Researcher: The target is a DUF1801 domain-containing protein from Undibacterium: MAASKNPTLSSFEAVFALASEEQRPIVEALHQKILSVHPGAYMLAWPKQGIVSYGFGPRKMLDHYAYIGIQAKHTNLGFYRGTSLSDPAVLLEGTGKSLRHVKISTLAQVASPSVLALLKNAIAAQSTHAKSEA

The starting design is an 86-residue minibinder: DAAVEAFEDELEAFREVAERVENEELRRELLRAFLTLGRRKIRRVRRGELDEEDFIIILFRAVERLEDAAGDDEEAKEVKDYIKGD

Computed backbone of the complex, before any changes:
């Protein structure tokens, strides 16, 4: 079964190409980490905004749980409903009404149990939300 | 109006981050640029020329880019240029 929907391969490639040589392994590791927890993730890309988004369907505000955001000097792992996630390691940053993110600069951070826990919780919460909406 | 509500939410976040920009002139230029972007894009959303979800993405990415740049005037100017180029 395909791990995700891919509306255009060039759009995903365009976003990932924005990553510096130093960031590329991190972006790839984050992408693979998300797919390892959610093999069937519905994926969308915004090359101009430099993000790849992951969810259960096409509605960003309702269906999606996380995104990878390419920044100049690091990679953001963002959570659309980050204010509602348990975050005992205090990894989440941001000023939005519901959006929060973790700044990722190393592969060790991608591998961290605290980041994985945030991701798993966000996916699980969204899965329940998406199922009840269906 | 959902597009107006989304813009107001993101404008509130943008203002909060912009307060971290010590250069007063640059801070005002950033706020003006964001307001101009939002007003321009809202008209396109209302005309069916821009998807509402894409509009929201554009706005929150501007906020996130400024969060990284607010402590450095040259980086904040780059964010201003990004906003104006959208």
């Amino acid at each position: 079964m395909a791990a995700s929907k891919n509306p255009t391969l060039s759009s995903f490639e365009a976003v990932f190409a924005l990553a510096s040589e130093e960031q590329r392994p991190i972006v790839e590791a984050l992408h693979q980490k998300i797919l390892s927890v959610h093999p069937g993730a519905y994926m969308l890309a915004w090359p101009k905004q430099g993000i790849v988004s992951y969810g259960f369907g096409p509605r960003k505000m309702l269906d999606h749980y996380a995104y990878i955001g390419i920044q100049a000097k690091h990679t953001n792992l963002g959570f659309y409903r980050g204010t509602s996630l348990s975050d005992p390691a205090v990894l989440l940053e941001g000023t939005g009404k519901s959006l929060r993110h973790v700044k990722i600069s190393t592969l060790a951070q991608v591998a961290s149990p605290s980041v994985l826990a945030l991701l798993k919780n966000a996916i699980a919460a969204q899965s329940t939300h998406a199922k009840s909406e269906a | 109006d959902a597009a107006v509500e989304a813009f107001e939410d993101e404008l509130e976040a943008f203002r909060e981050v912009a307060e971290r920009v010590e250069n007063e002139e640059l801070r005002r230029e950033l706020l003006r640029a964001f307001l101009t972007l939002g007003r321009r894009k809202i008209r396109r959303v209302r005309r069916g020329e821009l998807d509402e979800e894409d509009f929201i993405i554009i706005l929150f990415r501007a906020v996130e880019r400024l969060e990284d740049a607010a402590g450095d005037d040259e980086e904040a100017k780059e964010v201003k240029d990004y906003i104006k180029g959208d």

How do they meet?

Modeller: All structures and binding outcomes here are computed, with none measured in an assay. The binder's helix 3 makes most of the contacts. Its I56, I57 and F60 cover a hydrophobic surface formed by target W46, M61, Y67, Y80 and L99, while R61 and E64 supply hydrogen bonds. Around them, acidic binder residues pair with target K48, K60, K73, K97 and K103.

Researcher: What does E53D+I56V+I57E do?

Modeller: Predicted affinity falls sharply from the start. In helix 3, E53 rests against target K60, I56 against M61, and I57 against W46 and Q49. The variant cannot be placed reliably. Shortening two side chains and putting a charge beside tryptophan may spoil that fit.

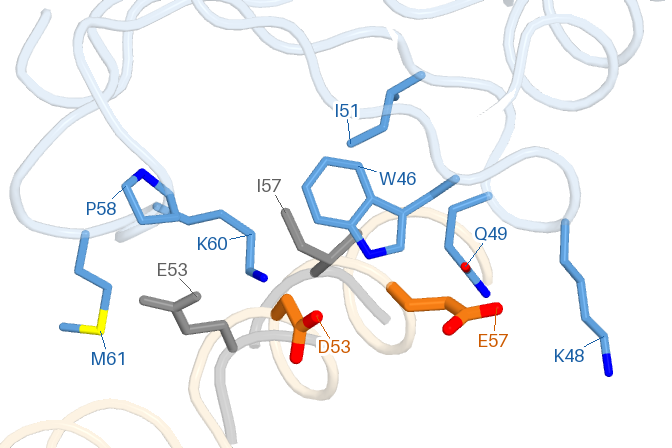
I57E and E53D, overlaid on the earlier pose near target W46, Q49 and K60, with old side chains gray, new ones orange and target residues blue. In every panel, a dashed line is a polar contact in that particular model; some don't hold up in repeat predictions, and the text doesn't count them.

Researcher: And E22K+K41L?

Modeller: It is predicted to bind better and becomes the running best. Neither loop position 22 nor position 41 in helix 2 holds a target contact, before or after. Elsewhere, binder D9 gains packing against target K97 and E64 a backbone hydrogen bond to Q71, while E67 loses its bonds to T95. Any benefit seems indirect.

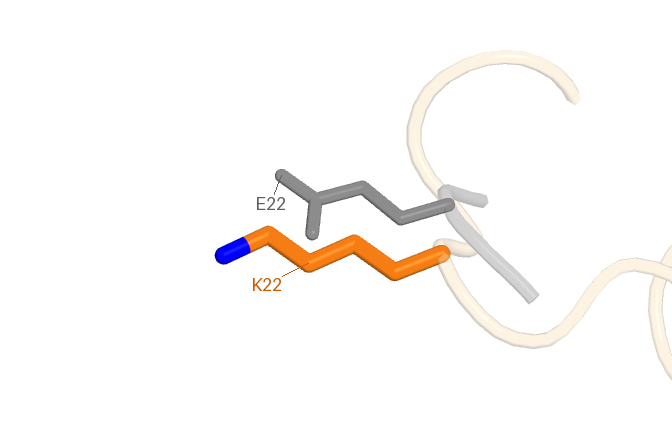
E22K, with no target residue near enough to draw.

Researcher: Keeping those, what about E53Q+E64M?

Modeller: The calculation strongly disfavors it. In the running best, E53 hydrogen-bonds to the target backbone at M61 and L62, and E64 to Y67. No dependable pose emerges for the variant. Both charges disappear, and methionine probably cannot replace the bond to tyrosine.

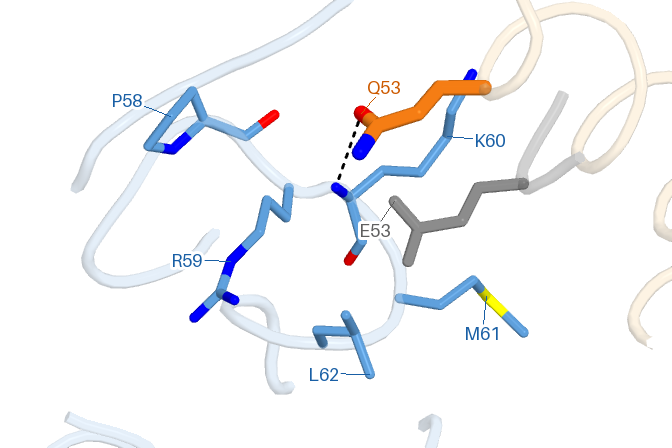
E53Q beside target K60, M61 and L62.

Researcher: How does D68H+G85Q fare?

Modeller: It gives a predicted loss. D68 in helix 3 hydrogen-bonds to target Q71 and H74 and forms a salt bridge with K103. Histidine instead lies against H74, N76 and K103 and bonds to N76, perhaps a poor trade for the charge pair. In helix 4, G85Q loses a glancing contact with target K48.

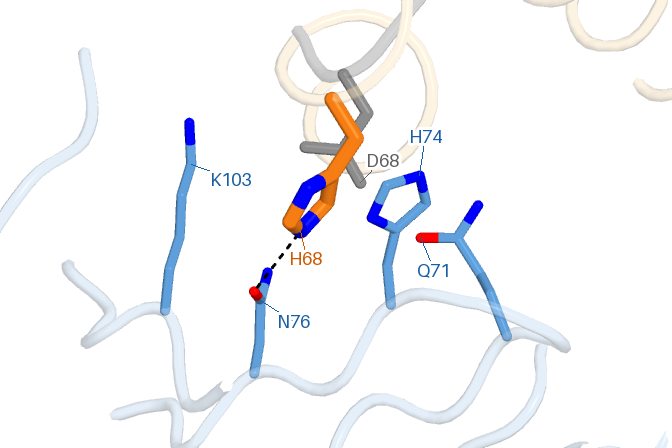
D68H among target Q71, H74, N76 and K103.

Researcher: What happens with E64K+R65Y?

Modeller: It is predicted to bind far worse. Binder E64 engages target Y67 and Q71, whereas its neighbor R65 only grazes the K48 to G50 stretch and Q71. The variant's placement is uncertain, but reversing the charge at 64 plausibly suits this lysine-rich site badly.

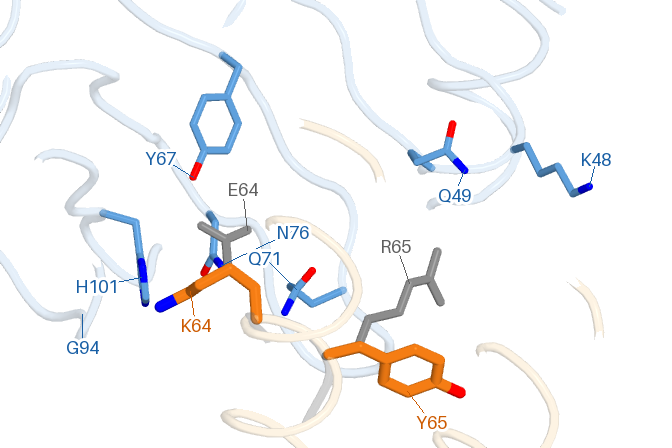
E64K and R65Y, overlaid on the earlier pose near target Q49, Y67 and Q71.

Researcher: And E16F+D54Y?

Modeller: A large predicted loss follows, with no trustworthy pose. E16 in helix 1 leans on target T95, and D54 in helix 3 both hydrogen-bonds to W46 and pairs with K60. A bulky, neutral tyrosine is unlikely to do both of aspartate's jobs.

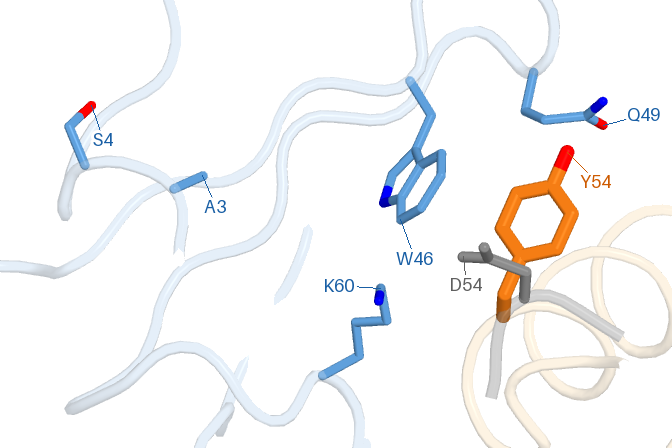
D54Y near target W46, Q49 and K60.

Researcher: What about I56L+R61K+E64A?

Modeller: Predicted affinity drops steeply, and the new contacts are unresolved. Binder R61 hydrogen-bonds to target Q71 and the backbone of Q49 and I70. Lysine keeps the charge but lacks arginine's branched array of donors. Alanine also cannot bond to target Y67, and leucine changes the shape facing M61, so the cause may be shared.

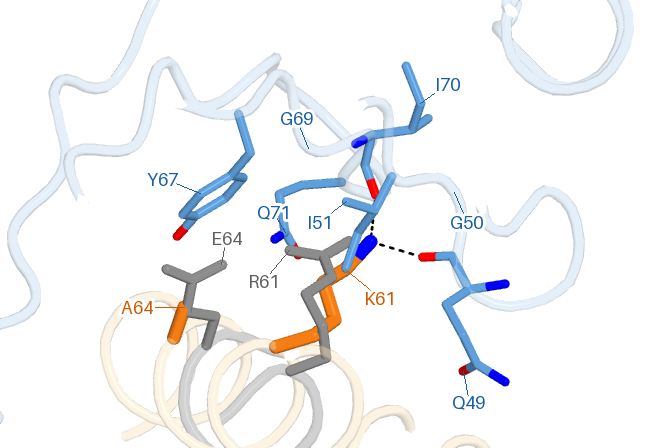
R61K and E64A near target Q49, Y67, I70 and Q71.

Researcher: How does E29R+F60I+E75G compare?

Modeller: It is heavily disfavored by the calculation. Binder F60 nestles against target Y67, Y80 and L99, while isoleucine reaches M61 and L99 but neither tyrosine. E75G removes helix 4's salt bridge to target K73 and may loosen that helix. Position 29 in helix 2 stays out of contact, making the other two mutations likelier causes.

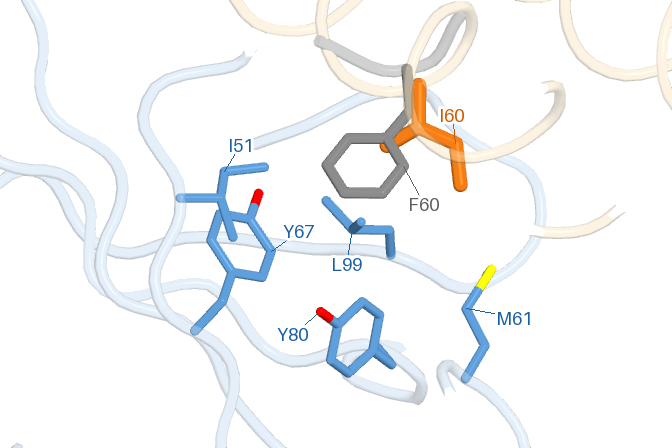
F60I among target M61, Y67, Y80 and L99.

Researcher: And E53Q+R61H?

Modeller: That variant is predicted to bind much worse and has no reliable pose. Both original residues hydrogen-bond to the target's backbone. Glutamine may hold M61 and L62 less well, and histidine is probably too short to span Q49, I70 and Q71.

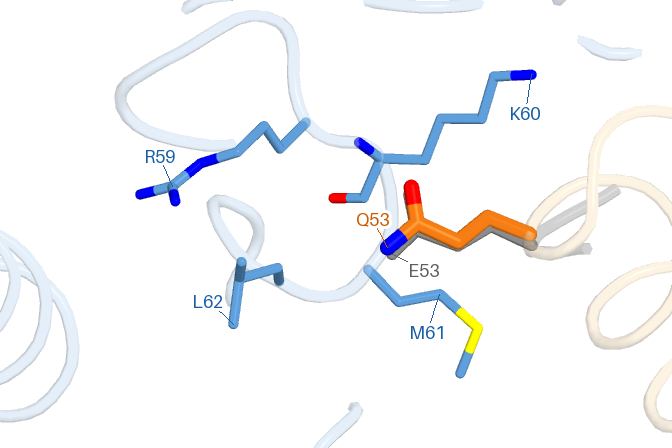
E53Q, overlaid on the earlier pose beside target K60, M61 and L62.

Researcher: What comes of D51E+D68R+D86H?

Modeller: Predicted affinity falls a long way. Loop residues D51 and D86 pair with target K60 and K48, and D68 with K103. The new arrangement is unclear, but only position 51 stays acidic, and arginine at 68 could repel K103.

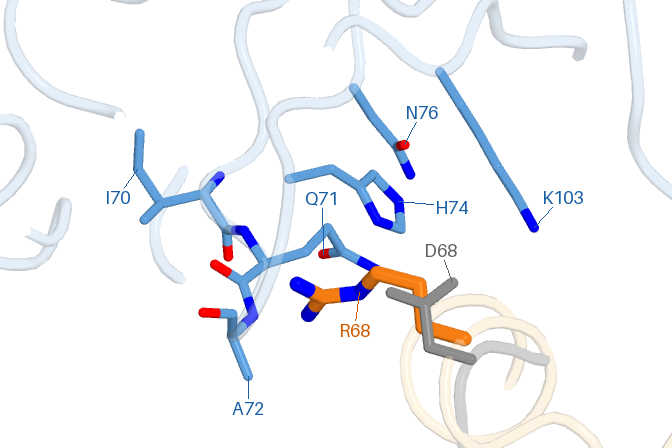
D68R, overlaid on the earlier pose near target Q71, H74 and K103.

Researcher: What about E53V+R61Y+Y82D?

Modeller: The predicted loss is large, and the binder sits differently. Positions 53 and 61 roughly exchange partners: V53 meets target I51, Y67, G69 and Q71, while Y61 meets M61 and L62. In helix 4, position 82 goes from brushing target K48 and Q49 to pairing with K97. The original hydrogen bonds may help set the orientation.

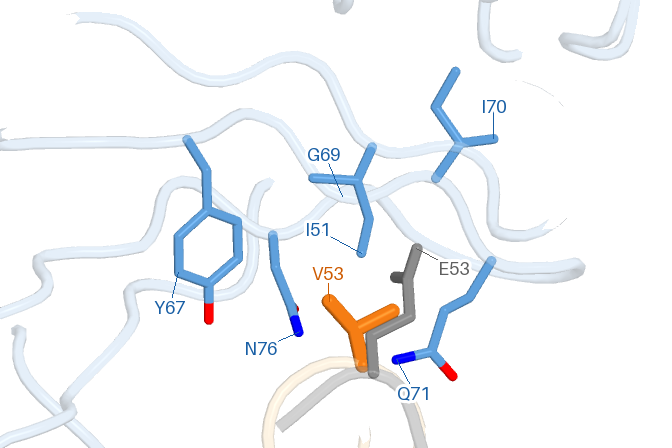
E53V, with the old binder overlaid on the new pose, near target I51, Y67 and Q71.

Researcher: And I57E+F60E+R61F?

Modeller: The calculation disfavors it strongly and finds no convincing placement. I57 covers target W46, Q49 and M61, and F60 covers Y67, Y80 and L99. Burying glutamates there is likely costly, and phenylalanine cannot make R61's side-chain hydrogen bonds.

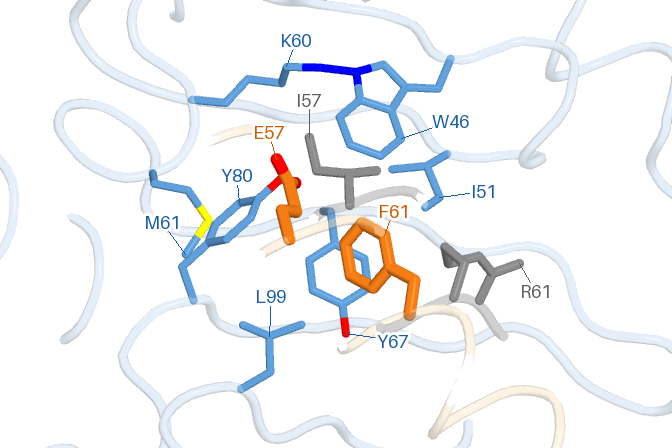
R61F and I57E with target W46, I51, M61 and Y67.

Researcher: How does E8R+R32E+A62I fare?

Modeller: Predicted affinity rises, making this the running best. These positions, in helices 1, 2 and 3, have no lasting target contact in either form. Binder A13 gains a backbone hydrogen bond to target T95 and R61 now meets G69, while D86 loses its salt bridge to K48. The helices may settle differently, but the contacts do not single out a mutation.

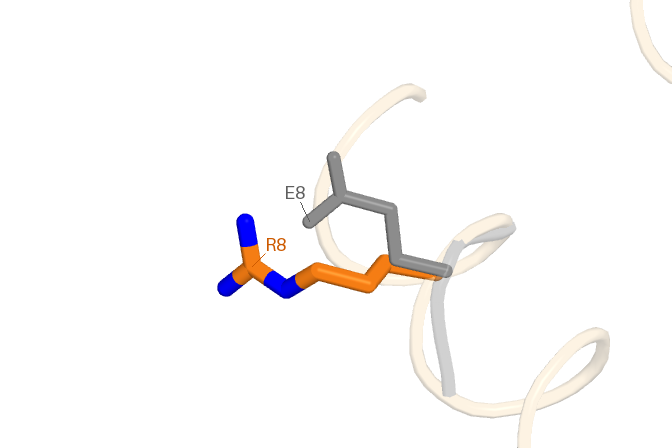
E8R, with no target residue within drawing range.

Researcher: On that background, what does E19R+K77E+K80E do?

Modeller: Predicted binding is about unchanged, so the running best stays. Position 19 in helix 1 and positions 77 and 80 in helix 4 have no persistent target partners before or after, which may explain why they tolerate charge reversal.

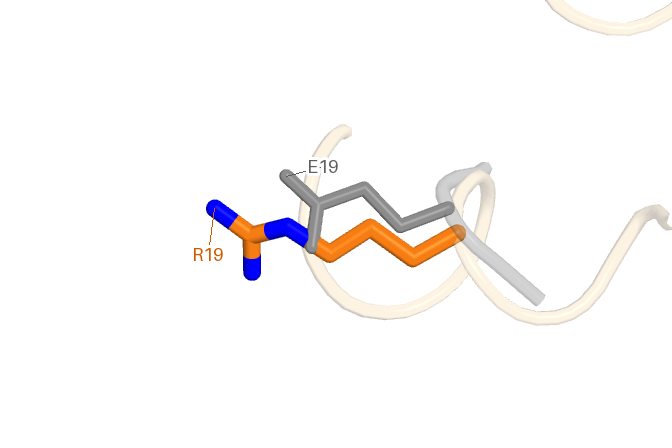
E19R, with no target residue close enough to show.

Researcher: And R20N+E67K+E75A?

Modeller: It is predicted to bind far worse, with its pose undetermined. R20 in helix 1 skims target T95. E67 in helix 3 sits near the like-charged target E93, so lysine might have been expected to help. Losing E75's salt bridge to target K73 could contribute, but the contacts do not fully explain the drop.

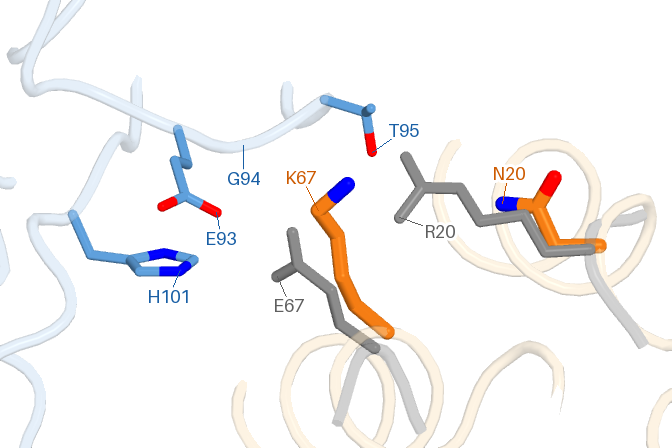
E67K and R20N near target E93, G94 and T95.

Researcher: What about A13T+D54N+I58T?

Modeller: It brings a large predicted loss. In helix 1, T13 touches target T95 and G96 but lacks A13's backbone hydrogen bond, and binder E16 and V17 lose contact with T95. N54 hydrogen-bonds to target W46 and K60 but gives up the salt bridge. Position 58 trades packing against target Q49 for a hydrogen bond. The new bonds apparently fail to repay those losses.

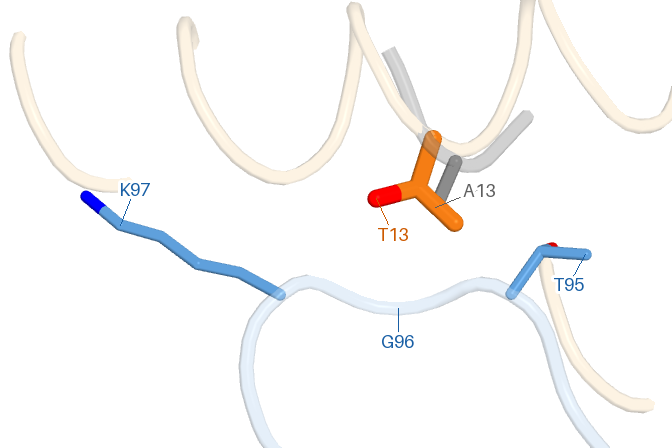
A13T beside target T95, G96 and K97.

Researcher: Which design is best overall?

Modeller: The one carrying E22K+K41L and E8R+R32E+A62I, which has a confidently modelled interface and is predicted to bind far better than the start: DAAVEAFRDELEAFREVAERVKNEELRRELLEAFLTLGRRLIRRVRRGELDEEDFIIILFRIVERLEDAAGDDEEAKEVKDYIKGD

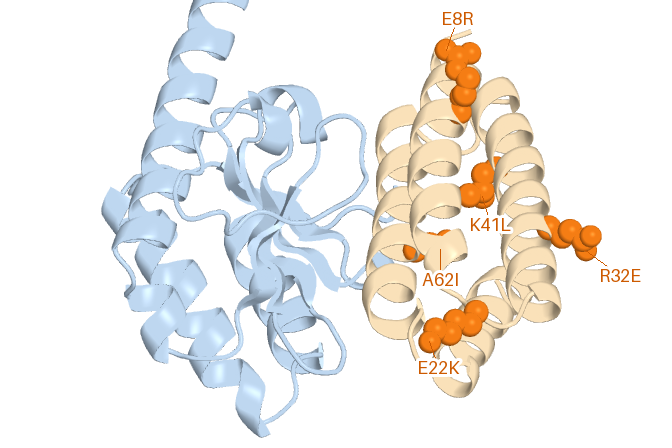
The final complex, with the target pale blue, the binder pale orange and side chains that differ from the start as orange spheres.

Researcher: What does this target want from a binder?

Modeller: The predictions favor preserving helix 3's binding face: hydrophobic side chains at 56, 57 and 58, an aromatic ring at 60 against the target's tyrosines, and arginine at 61 to reach its backbone. They favor acids at 53, 54, 64, 68 and 75, for hydrogen bonds and for pairing with target K60, K103 and K73, and perhaps a small residue at 13 beside target T95.

They disfavor charging the hydrophobic patch, neutralizing or reversing those acids, and replacing R61. Because every variant combines mutations, each positional preference is an inference. Both predicted gains come from changing residues outside direct contact while leaving the binding face's side chains in place.